# Editing a nanobody against a Youngiibacter sporulation protein

The target is the Stage 0 sporulation protein A homolog from Youngiibacter, possibly just one domain of it.

Target sequence: MKEQTIVIGHSSMSVIEKLRTSLERRGYRIYAFQSIEEVLRTARRVKPDIVIMPLEIGGSSTVATARVLESDFVTSVVFIVDQPEGPFRKTLETMNLYAYITFPMTLDSLYKTVELAVNTSRKILELKLKLLEVEKKLEGRITVEKAKGILMKEENMTEEEAFACLRKMAMDMCLPMEKAAKAVVSHGFRKE

Starting nanobody binder, numbered sequentially along the chain: QVQLVESGGGLVQAGGSLRLSCAASGSNFSRNSLGWYRQAPGKERELVAAITSSGSTKYADSVKGRFTISRDNAKNTVYLQMNSLKPEDTAVYYCNFRSGFSDDPDIVYLEYWGKGTPVTVSS

Modelled complex:
Amino acid sequence: MKEQTIVIGHSSMSVIEKLRTSLERRGYRIYAFQSIEEVLRTARRVKPDIVIMPLEIGGSSTVATARVLESDFVTSVVFIVDQPEGPFRKTLETMNLYAYITFPMTLDSLYKTVELAVNTSRKILELKLKLLEVEKKLEGRITVEKAKGILMKEENMTEEEAFACLRKMAMDMCLPMEKAAKAVVSHGFRKE
Amino acid sequence: QVQLVESGGGLVQAGGSLRLSCAASGSNFSRNSLGWYRQAPGKERELVAAITSSGSTKYADSVKGRFTISRDNAKNTVYLQMNSLKPEDTAVYYCNFRSGFSDDPDIVYLEYWGKGTPVTVSS
């Protein structure tokens, strides 16, 4: 079973130690830092299941860092929110927020929230990676269709002839079909 | 981000008075519990006084009738009025902010502390 890992950011060491003690008891591996920079650097290196941090660390907003973590990759952010009815509402409207926590709360509720966030983060990552792969395949197919269209129109080939031509070009160049097609789209067809 | 700054400490003769203040930034006090703790050299930190968001107060037995805690939510400030001071009151006094107040060990709350302000009561 893969060890579940959490990165915590907070300017207060008393908050860090409270969260570390509670979550390590549940079996999570904890990395904790008092700076946004260390949180980001470590999250990129260890790729934790989640990052827990407030909206500000040391007076600096964490929102941009949360967006980087979400967009670049593999980790979701769970925000610690002190006043959920205040400015946090406006911040939510600008983000795809997965979860937030507000204290005080029961230990059981903390554990359930973190467990759900970890499991959801892993599933969302899986789906994002699959979507990216499907998008790249689709983009490649579109490029092949464009190249076939060029060969059919400019070289008077049938669709079957254009496809065979692209396949031969890919084999001769030791490239994937999509790369051979891209060459045709970008530079036109050369009969050698 | 919550930051707490205490002021008002110093040297005073027995029988005198001091008023401690603690100003907070980065959060609104009005929904949270506030408190004063103290720590004398070689002793454990102890609660002196606490005040809830509704204004309910709690005092250590050793200071009842002499100390008064109050809050000014408009200024995000908590006060400790210390009267009839004794040499035994000599300590560093710390402001405390909690996102809730509970003795229940199954409740997780976040807690913030000031740097402390020293109080010395001479005989």

All structures and binding outcomes here are computed predictions, not measurements.

## Trial 1: D106Y+Y112R

If D106Y+Y112R is engineered into this binder, the target is predicted to find it a looser partner. Both positions lie in CDR3, the third binding loop. In the parent sequence, the best design so far, Asp106 forms a backbone-to-backbone hydrogen bond with target Leu107, and Tyr112 rests against target His10 and Val15. The variant has no reliable pose. Losing the aromatic ring at 112 may hurt, but either edit could be responsible. The parent stays.

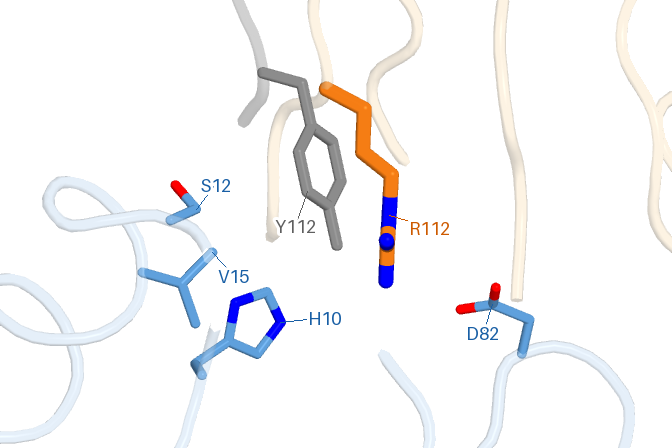
Y112R near target His10, Ser12, Val15 and Asp82, with the old side chain gray, the new one orange and target residues blue. In every panel, a dashed line is a polar contact in that particular model; some don't hold up in repeat predictions, and the text doesn't count them.

## Trial 2: D106N+V108L

When introduced into this binder, D106N+V108L has essentially no effect on predicted binding. Asn106 keeps the backbone bond to target Leu107. Leu108, like valine, lies against target Lys18, Phe103 and Leu107 and bonds to the Met105 backbone, although binder Ile107 loses contact with target Thr106. Backbone bonds need no particular side chain, and leucine remains hydrophobic, which may explain the tolerance. Neither edit is kept.

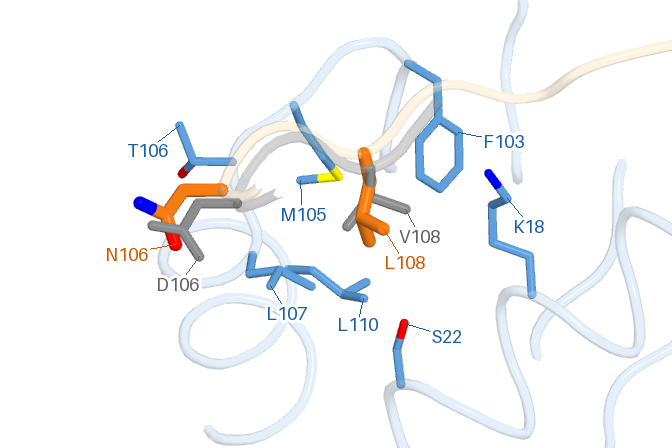
V108L and D106N with target Lys18, Phe103, Met105 and Leu107.

## Trial 3: I107V+V108S+L110D

Introduced into the parent sequence, I107V+V108S+L110D produces a large loss in predicted binding. The parent's Ile107 touches target Thr106, its Val108 and Leu110 both meet target Phe103, and its Leu110 also covers target Val15. The variant cannot be placed with confidence. A small polar serine and a charged aspartate probably suit this hydrophobic surface poorly, and the edits are discarded.

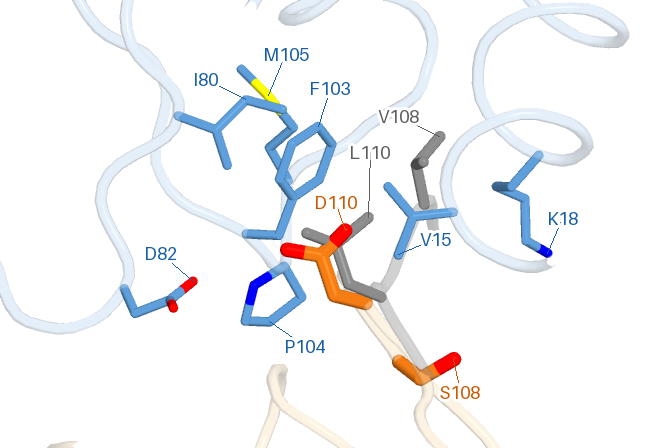
V108S and L110D, overlaid on the parent's pose, with target Val15, Lys18 and Phe103.

## Trial 4: I107S+V108W

Against the target, the I107S+V108W variant is predicted to perform worse than the parent sequence, and its pose is uncertain. Serine removes most of the side chain that meets target Thr106. Tryptophan may be too bulky for valine's place among target Lys18, Phe103 and Leu107, so hydrophobicity alone may not be enough. The parent is unchanged.

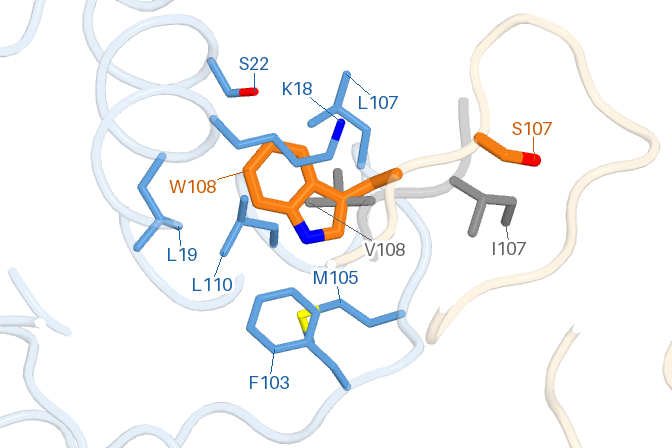
V108W and I107S with target Lys18, Phe103, Met105 and Leu107.

## Trial 5: F29N+S99R

If F29N+S99R is engineered into this binder, the target is expected to find it a tighter partner. At the base of CDR3, Ser99 touches target Phe103, whereas the longer, positive Arg99 lies against target Asp82 and forms a salt bridge with it. In CDR1, neither Phe29 nor Asn29 makes a steady target contact. The salt bridge is a plausible contributor, but an indirect effect of Asn29 cannot be excluded. Both edits enter the parent sequence.

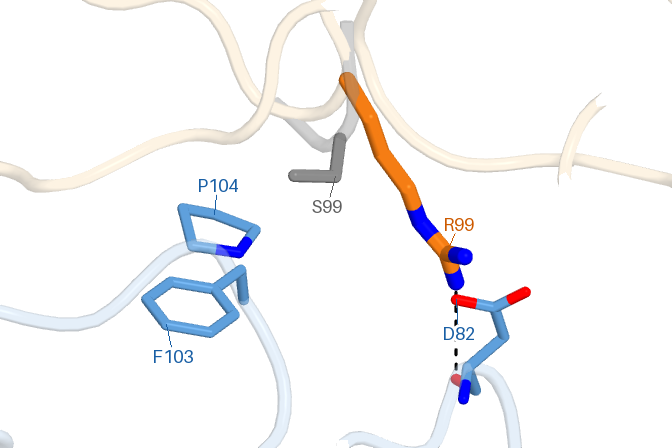
S99R with target Asp82, Phe103 and Pro104.

## Trial 6: R99N+I107Y+V108L

When introduced into this binder, R99N+I107Y+V108L impairs predicted binding, leaving no dependable pose. Neutral asparagine cannot reproduce Arg99's salt bridge with target Asp82, and tyrosine puts a large ring beside target Thr106. Since Leu108 is tolerated in trial 2, suspicion falls more on the other two edits. None is retained.

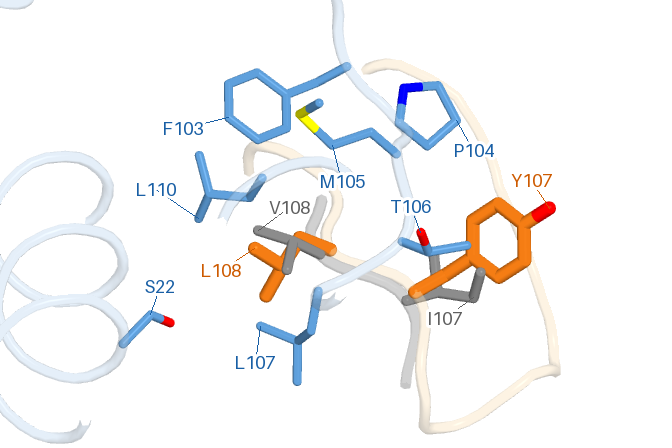
V108L and I107Y with target Phe103, Pro104, Thr106 and Leu107.

## Trial 7: D106K+Y109W

Introduced into the parent sequence, D106K+Y109W produces a gain in predicted binding. Lys106 preserves the backbone bond to target Leu107 despite the reversed charge. In CDR3, Tyr109 only grazes target Lys18 and Pro104, while Trp109 hydrogen-bonds to Lys18 through its own backbone. The larger ring may therefore help by positioning the loop, though the edits cannot be credited separately. Both are carried forward.

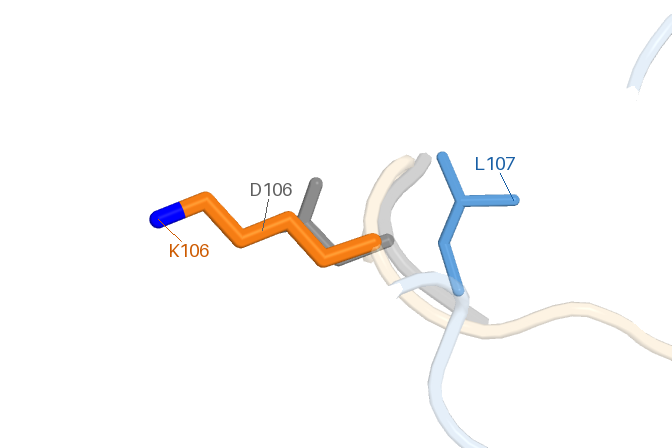
D106K beside target Leu107.

## Trial 8: K106Y+I107F+E111L

Against the target, the K106Y+I107F+E111L variant is predicted to perform far worse than the parent sequence. In the parent, Lys106 bonds to target Leu107, Ile107 meets target Thr106, and the backbone of Glu111 bonds to target Ser14. The variant has no trustworthy pose. Adding hydrophobic groups while removing charges may alter how CDR3 folds, and the edits are dropped.

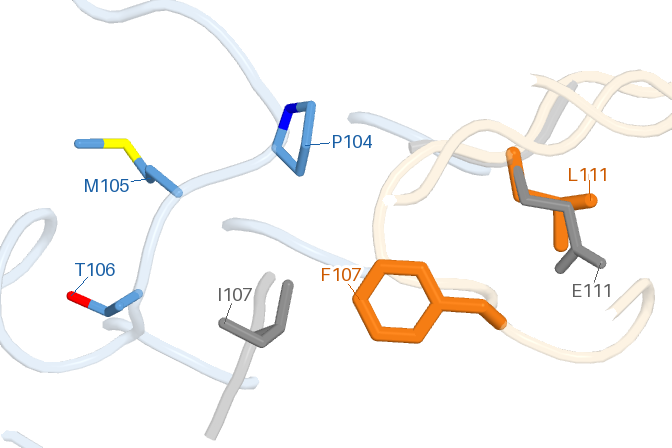
I107F and E111L, overlaid on the parent's pose, with target Pro104, Met105 and Thr106.

## Trial 9: G100A+E111I

If G100A+E111I is engineered into this binder, the target is predicted to find it a much looser partner. Gly100, in CDR3, only brushes target Pro104, and Glu111 binds target Ser14 through its backbone. These contacts hardly explain the loss of a credible pose. Glycine may permit a bend that alanine resists, or branched isoleucine may shift the backbone at 111. The parent stands.

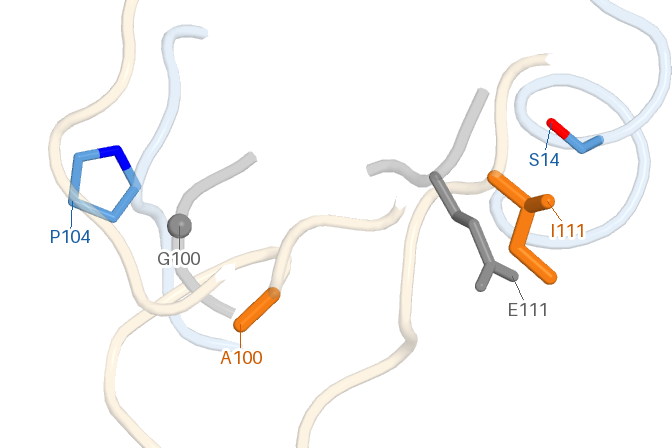
E111I and G100A with target Ser14 and Pro104.

## Trial 10: G26N+G100F+L110S

When introduced into this binder, G26N+G100F+L110S severely impairs predicted binding, and the nanobody adopts a different pose. Binder Ser110 hydrogen-bonds to target Asp82, where leucine covered target Val15 and Phe103. Light contacts shift too: from target Asp82 to Gln83 for CDR1 position 26, and from target Pro104 to Phe103 for position 100. The new hydrogen bond apparently cannot offset what is lost, probably including the hydrophobic packing. The edits are set aside.

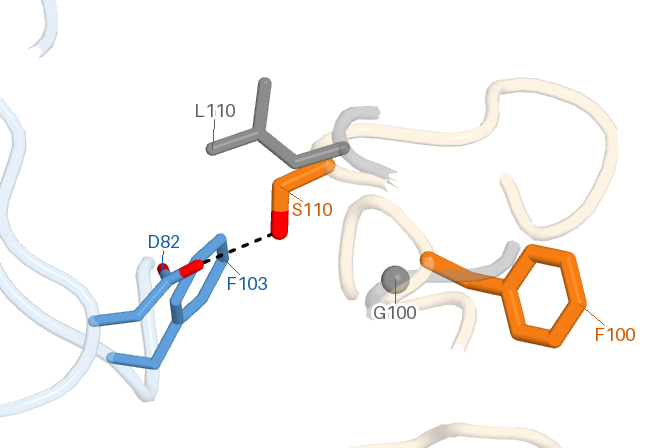
L110S and G100F with target Asp82 and Phe103, the parent binder overlaid on the variant's pose.

## Trial 11: V108Y+E111W

Introduced into the parent sequence, V108Y+E111W produces a large predicted loss in binding, with no well-defined pose. Tyrosine, like tryptophan earlier, may crowd the site where Val108 meets target Phe103 and bonds to Met105. Replacing Glu111, beside target Ser14, with a hydrophobic residue again accompanies a steep decline. Neither edit survives.

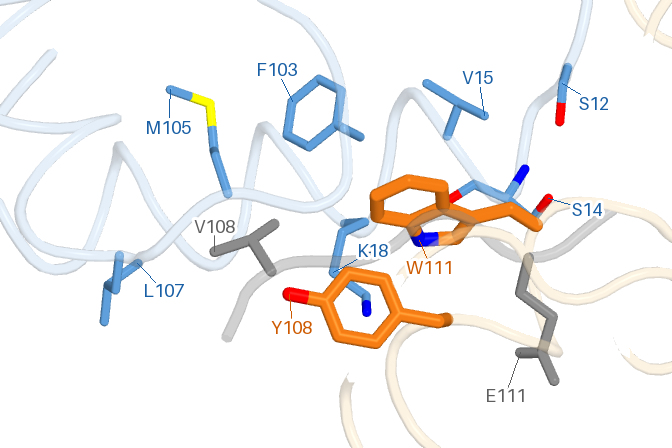
E111W and V108Y, overlaid on the parent's pose, with target Ser14, Lys18, Phe103 and Leu107.

## Trial 12: K106L+Y112L

Against the target, the K106L+Y112L variant is expected to perform much worse than the parent sequence, and its placement is unreliable. The parent's Tyr112 lies against target Ser12 and Val15, and leucine lacks both its flat ring and its hydroxyl. Leu106 could in principle keep the backbone bond to target Leu107, but this position may prefer a small polar or charged residue. The parent is retained.

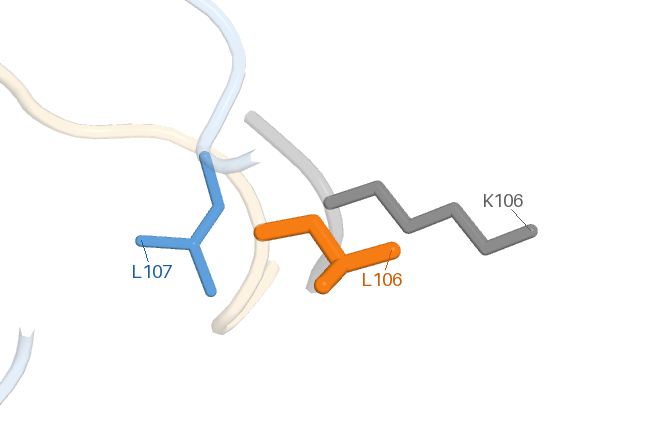
K106L beside target Leu107.

## Trial 13: I107L+W109R

If I107L+W109R is engineered into this binder, the target is predicted to find it a far looser partner. No convincing pose emerges. Leucine reshapes the side chain touching target Thr106. Arginine replaces the tryptophan whose backbone bonds to target Lys18, and its positive charge may be unwelcome near that lysine. Both edits are rejected.

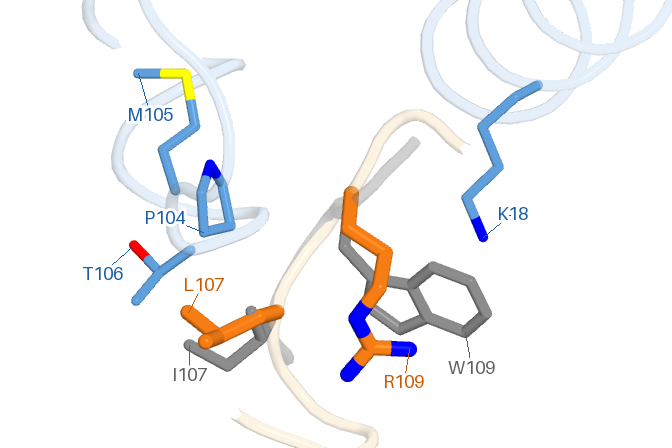
I107L and W109R with target Lys18, Pro104, Met105 and Thr106.

## Trial 14: R99S+I107E+V108L

When introduced into this binder, R99S+I107E+V108L improves predicted binding. Back at serine, position 99 gives up its salt bridge and hydrogen bond with target Asp82 and only skims Phe103. Glu107 lies against target Pro104 and Met105, where isoleucine met Thr106. Leu108 keeps the Met105 backbone bond and the contacts with target Phe103 and Leu107, exchanging Lys18 for target Thr106 and Leu110.

Unedited residues also gain contacts. The backbone of binder Gln1 bonds to target Glu56, Asn29 bonds to the target Phe103 backbone, and Arg31 meets target Pro104. This suggests that the binder settles slightly differently, and shows that the salt bridge is dispensable in this setting. No single edit can take the credit, and all three join the parent sequence.

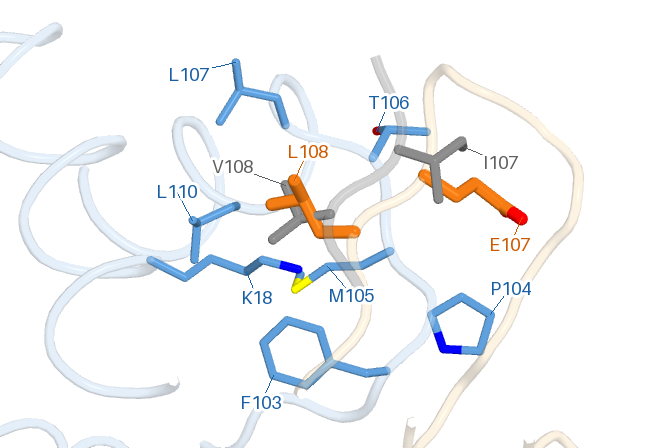
V108L and I107E with target Phe103, Pro104, Met105, Thr106, Leu107 and Leu110.

## Trial 15: G100M+L108I

Introduced into the parent sequence, G100M+L108I produces a steep loss in predicted binding and leaves the pose in doubt. Gly100 sits lightly against target Phe103 and Pro104, and may have no room for methionine. Isoleucine branches closer to the backbone than leucine and may fit differently against target Phe103 and Leu107. However, similarly branched valine is accommodated at 108, making the glycine edit the likelier cause. Neither is adopted.

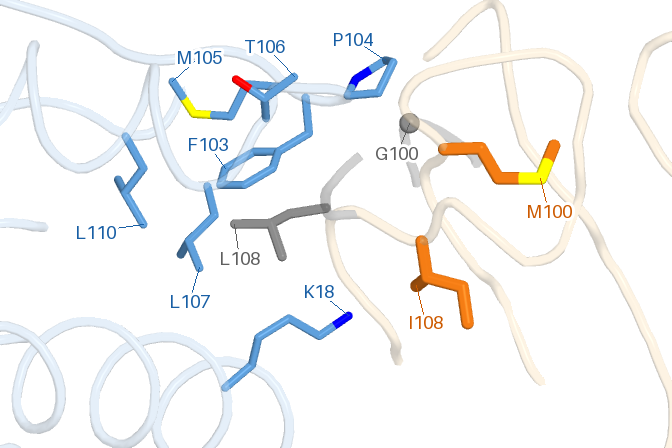
L108I and G100M, overlaid on the parent's pose, with target Phe103, Pro104 and Leu107.

## Trial 16: G26L+N28F+R31S

Against the target, the G26L+N28F+R31S variant is predicted to fare far worse than the parent sequence, with no secure pose. All three positions are in CDR1. Gly26 grazes target Asp82 and Gln83, and Arg31 rests on target Pro104. Asn28 lies against target Gln83 and Glu85 and bonds to the backbones of Asp82 and Glu85. Phenylalanine has no side-chain amide for hydrogen bonding, and serine has little reach, so this polar patch probably loses support. The parent stays.

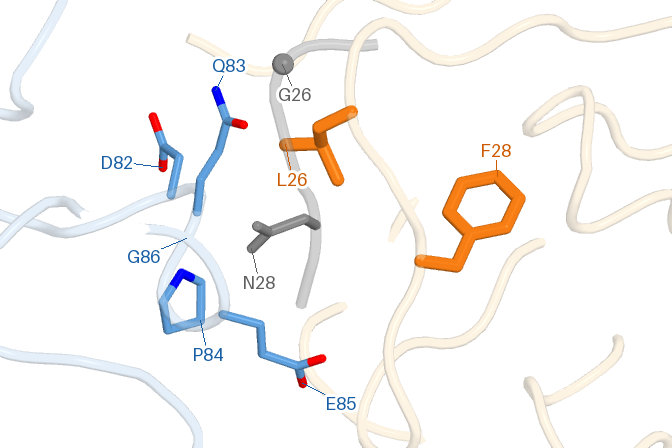
N28F and G26L, overlaid on the parent's pose, with target Asp82, Gln83 and Glu85.

## Trial 17: R31K+Y112I

If R31K+Y112I is engineered into this binder, the target is expected to find it a much looser partner, and the pose becomes uncertain. Lysine keeps Arg31's charge but lacks its flat guanidinium group, which may matter beside target Pro104. The parent's Tyr112 contacts target His10, Ser12 and Val15 and hydrogen-bonds to Asp82, a combination isoleucine is unlikely to match. The edits are not kept.

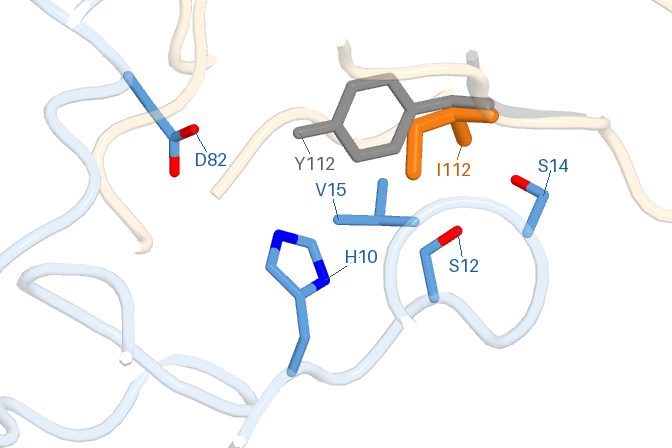
Y112I, overlaid on the parent's pose, with target His10, Ser12, Val15 and Asp82.

## Trial 18: N29F+E107K

When introduced into this binder, N29F+E107K greatly impairs predicted binding, and no pose is well supported. Asn29 now touches target Pro84 and bonds to the Phe103 backbone, so restoring phenylalanine probably has a cost. Lys107 reverses the charge beside target Pro104 and Met105, but both are uncharged, so those contacts do not explain a charge preference. The parent is unchanged.

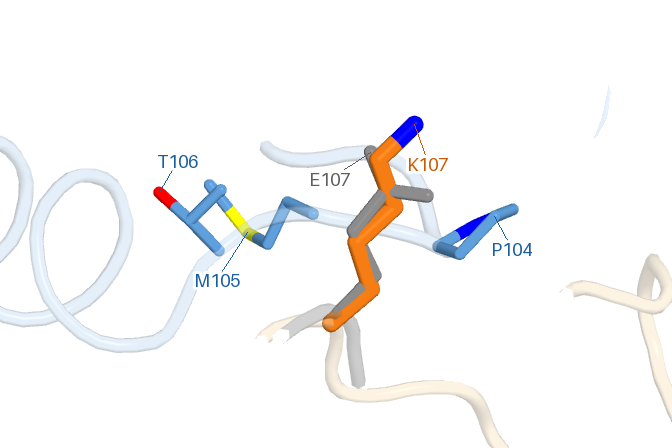
E107K with target Pro104, Met105 and Thr106.

## The resulting design

The best design is that of trial 14, which carries F29N+D106K+I107E+V108L+Y109W relative to the start. It is predicted to bind far better than the starting nanobody, with a confidently modelled interface.

Final sequence: QVQLVESGGGLVQAGGSLRLSCAASGSNNSRNSLGWYRQAPGKERELVAAITSSGSTKYADSVKGRFTISRDNAKNTVYLQMNSLKPEDTAVYYCNFRSGFSDDPKELWLEYWGKGTPVTVSS

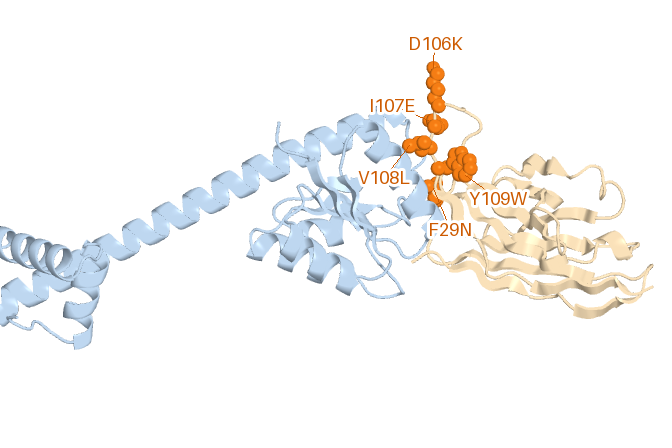
The whole final complex, with the target pale blue, the binder pale orange and side chains that differ from the start as orange spheres.

## What this target wants from a binder

The predictions favor a CDR3 that combines backbone hydrogen bonds with well-fitted hydrophobic side chains. Binder positions 108, 109 and 111 bond through their backbones to target Met105, Lys18 and Ser14. Leucine or valine at binder 108 and leucine at 110 cover target Phe103 and its neighbours, while tyrosine at 112 spans target His10, Ser12, Val15 and Asp82. Trp109, Glu111 and Gly100 may help shape the loop. Glutamate suits 107 in the final setting, and 106 accepts aspartate, asparagine or lysine.

In CDR1, the predictions favor polar residues. Binder Ser27, Asn28 and Ser30 hydrogen-bond to the target loop from Asp82 to Glu85, Asn29 reaches the target Phe103 backbone, and Arg31 rests on target Pro104. Framework Gln1 and Val2 add contacts with target Glu56 and Asp82, respectively.

The predictions disfavor aromatic residues at binder 108, polar ones at 110, and hydrophobic ones at 106, 111, 28 or 29, as well as replacing Gly100 or Tyr112. Every trial combines edits, so these preferences are inferences from patterns across variants.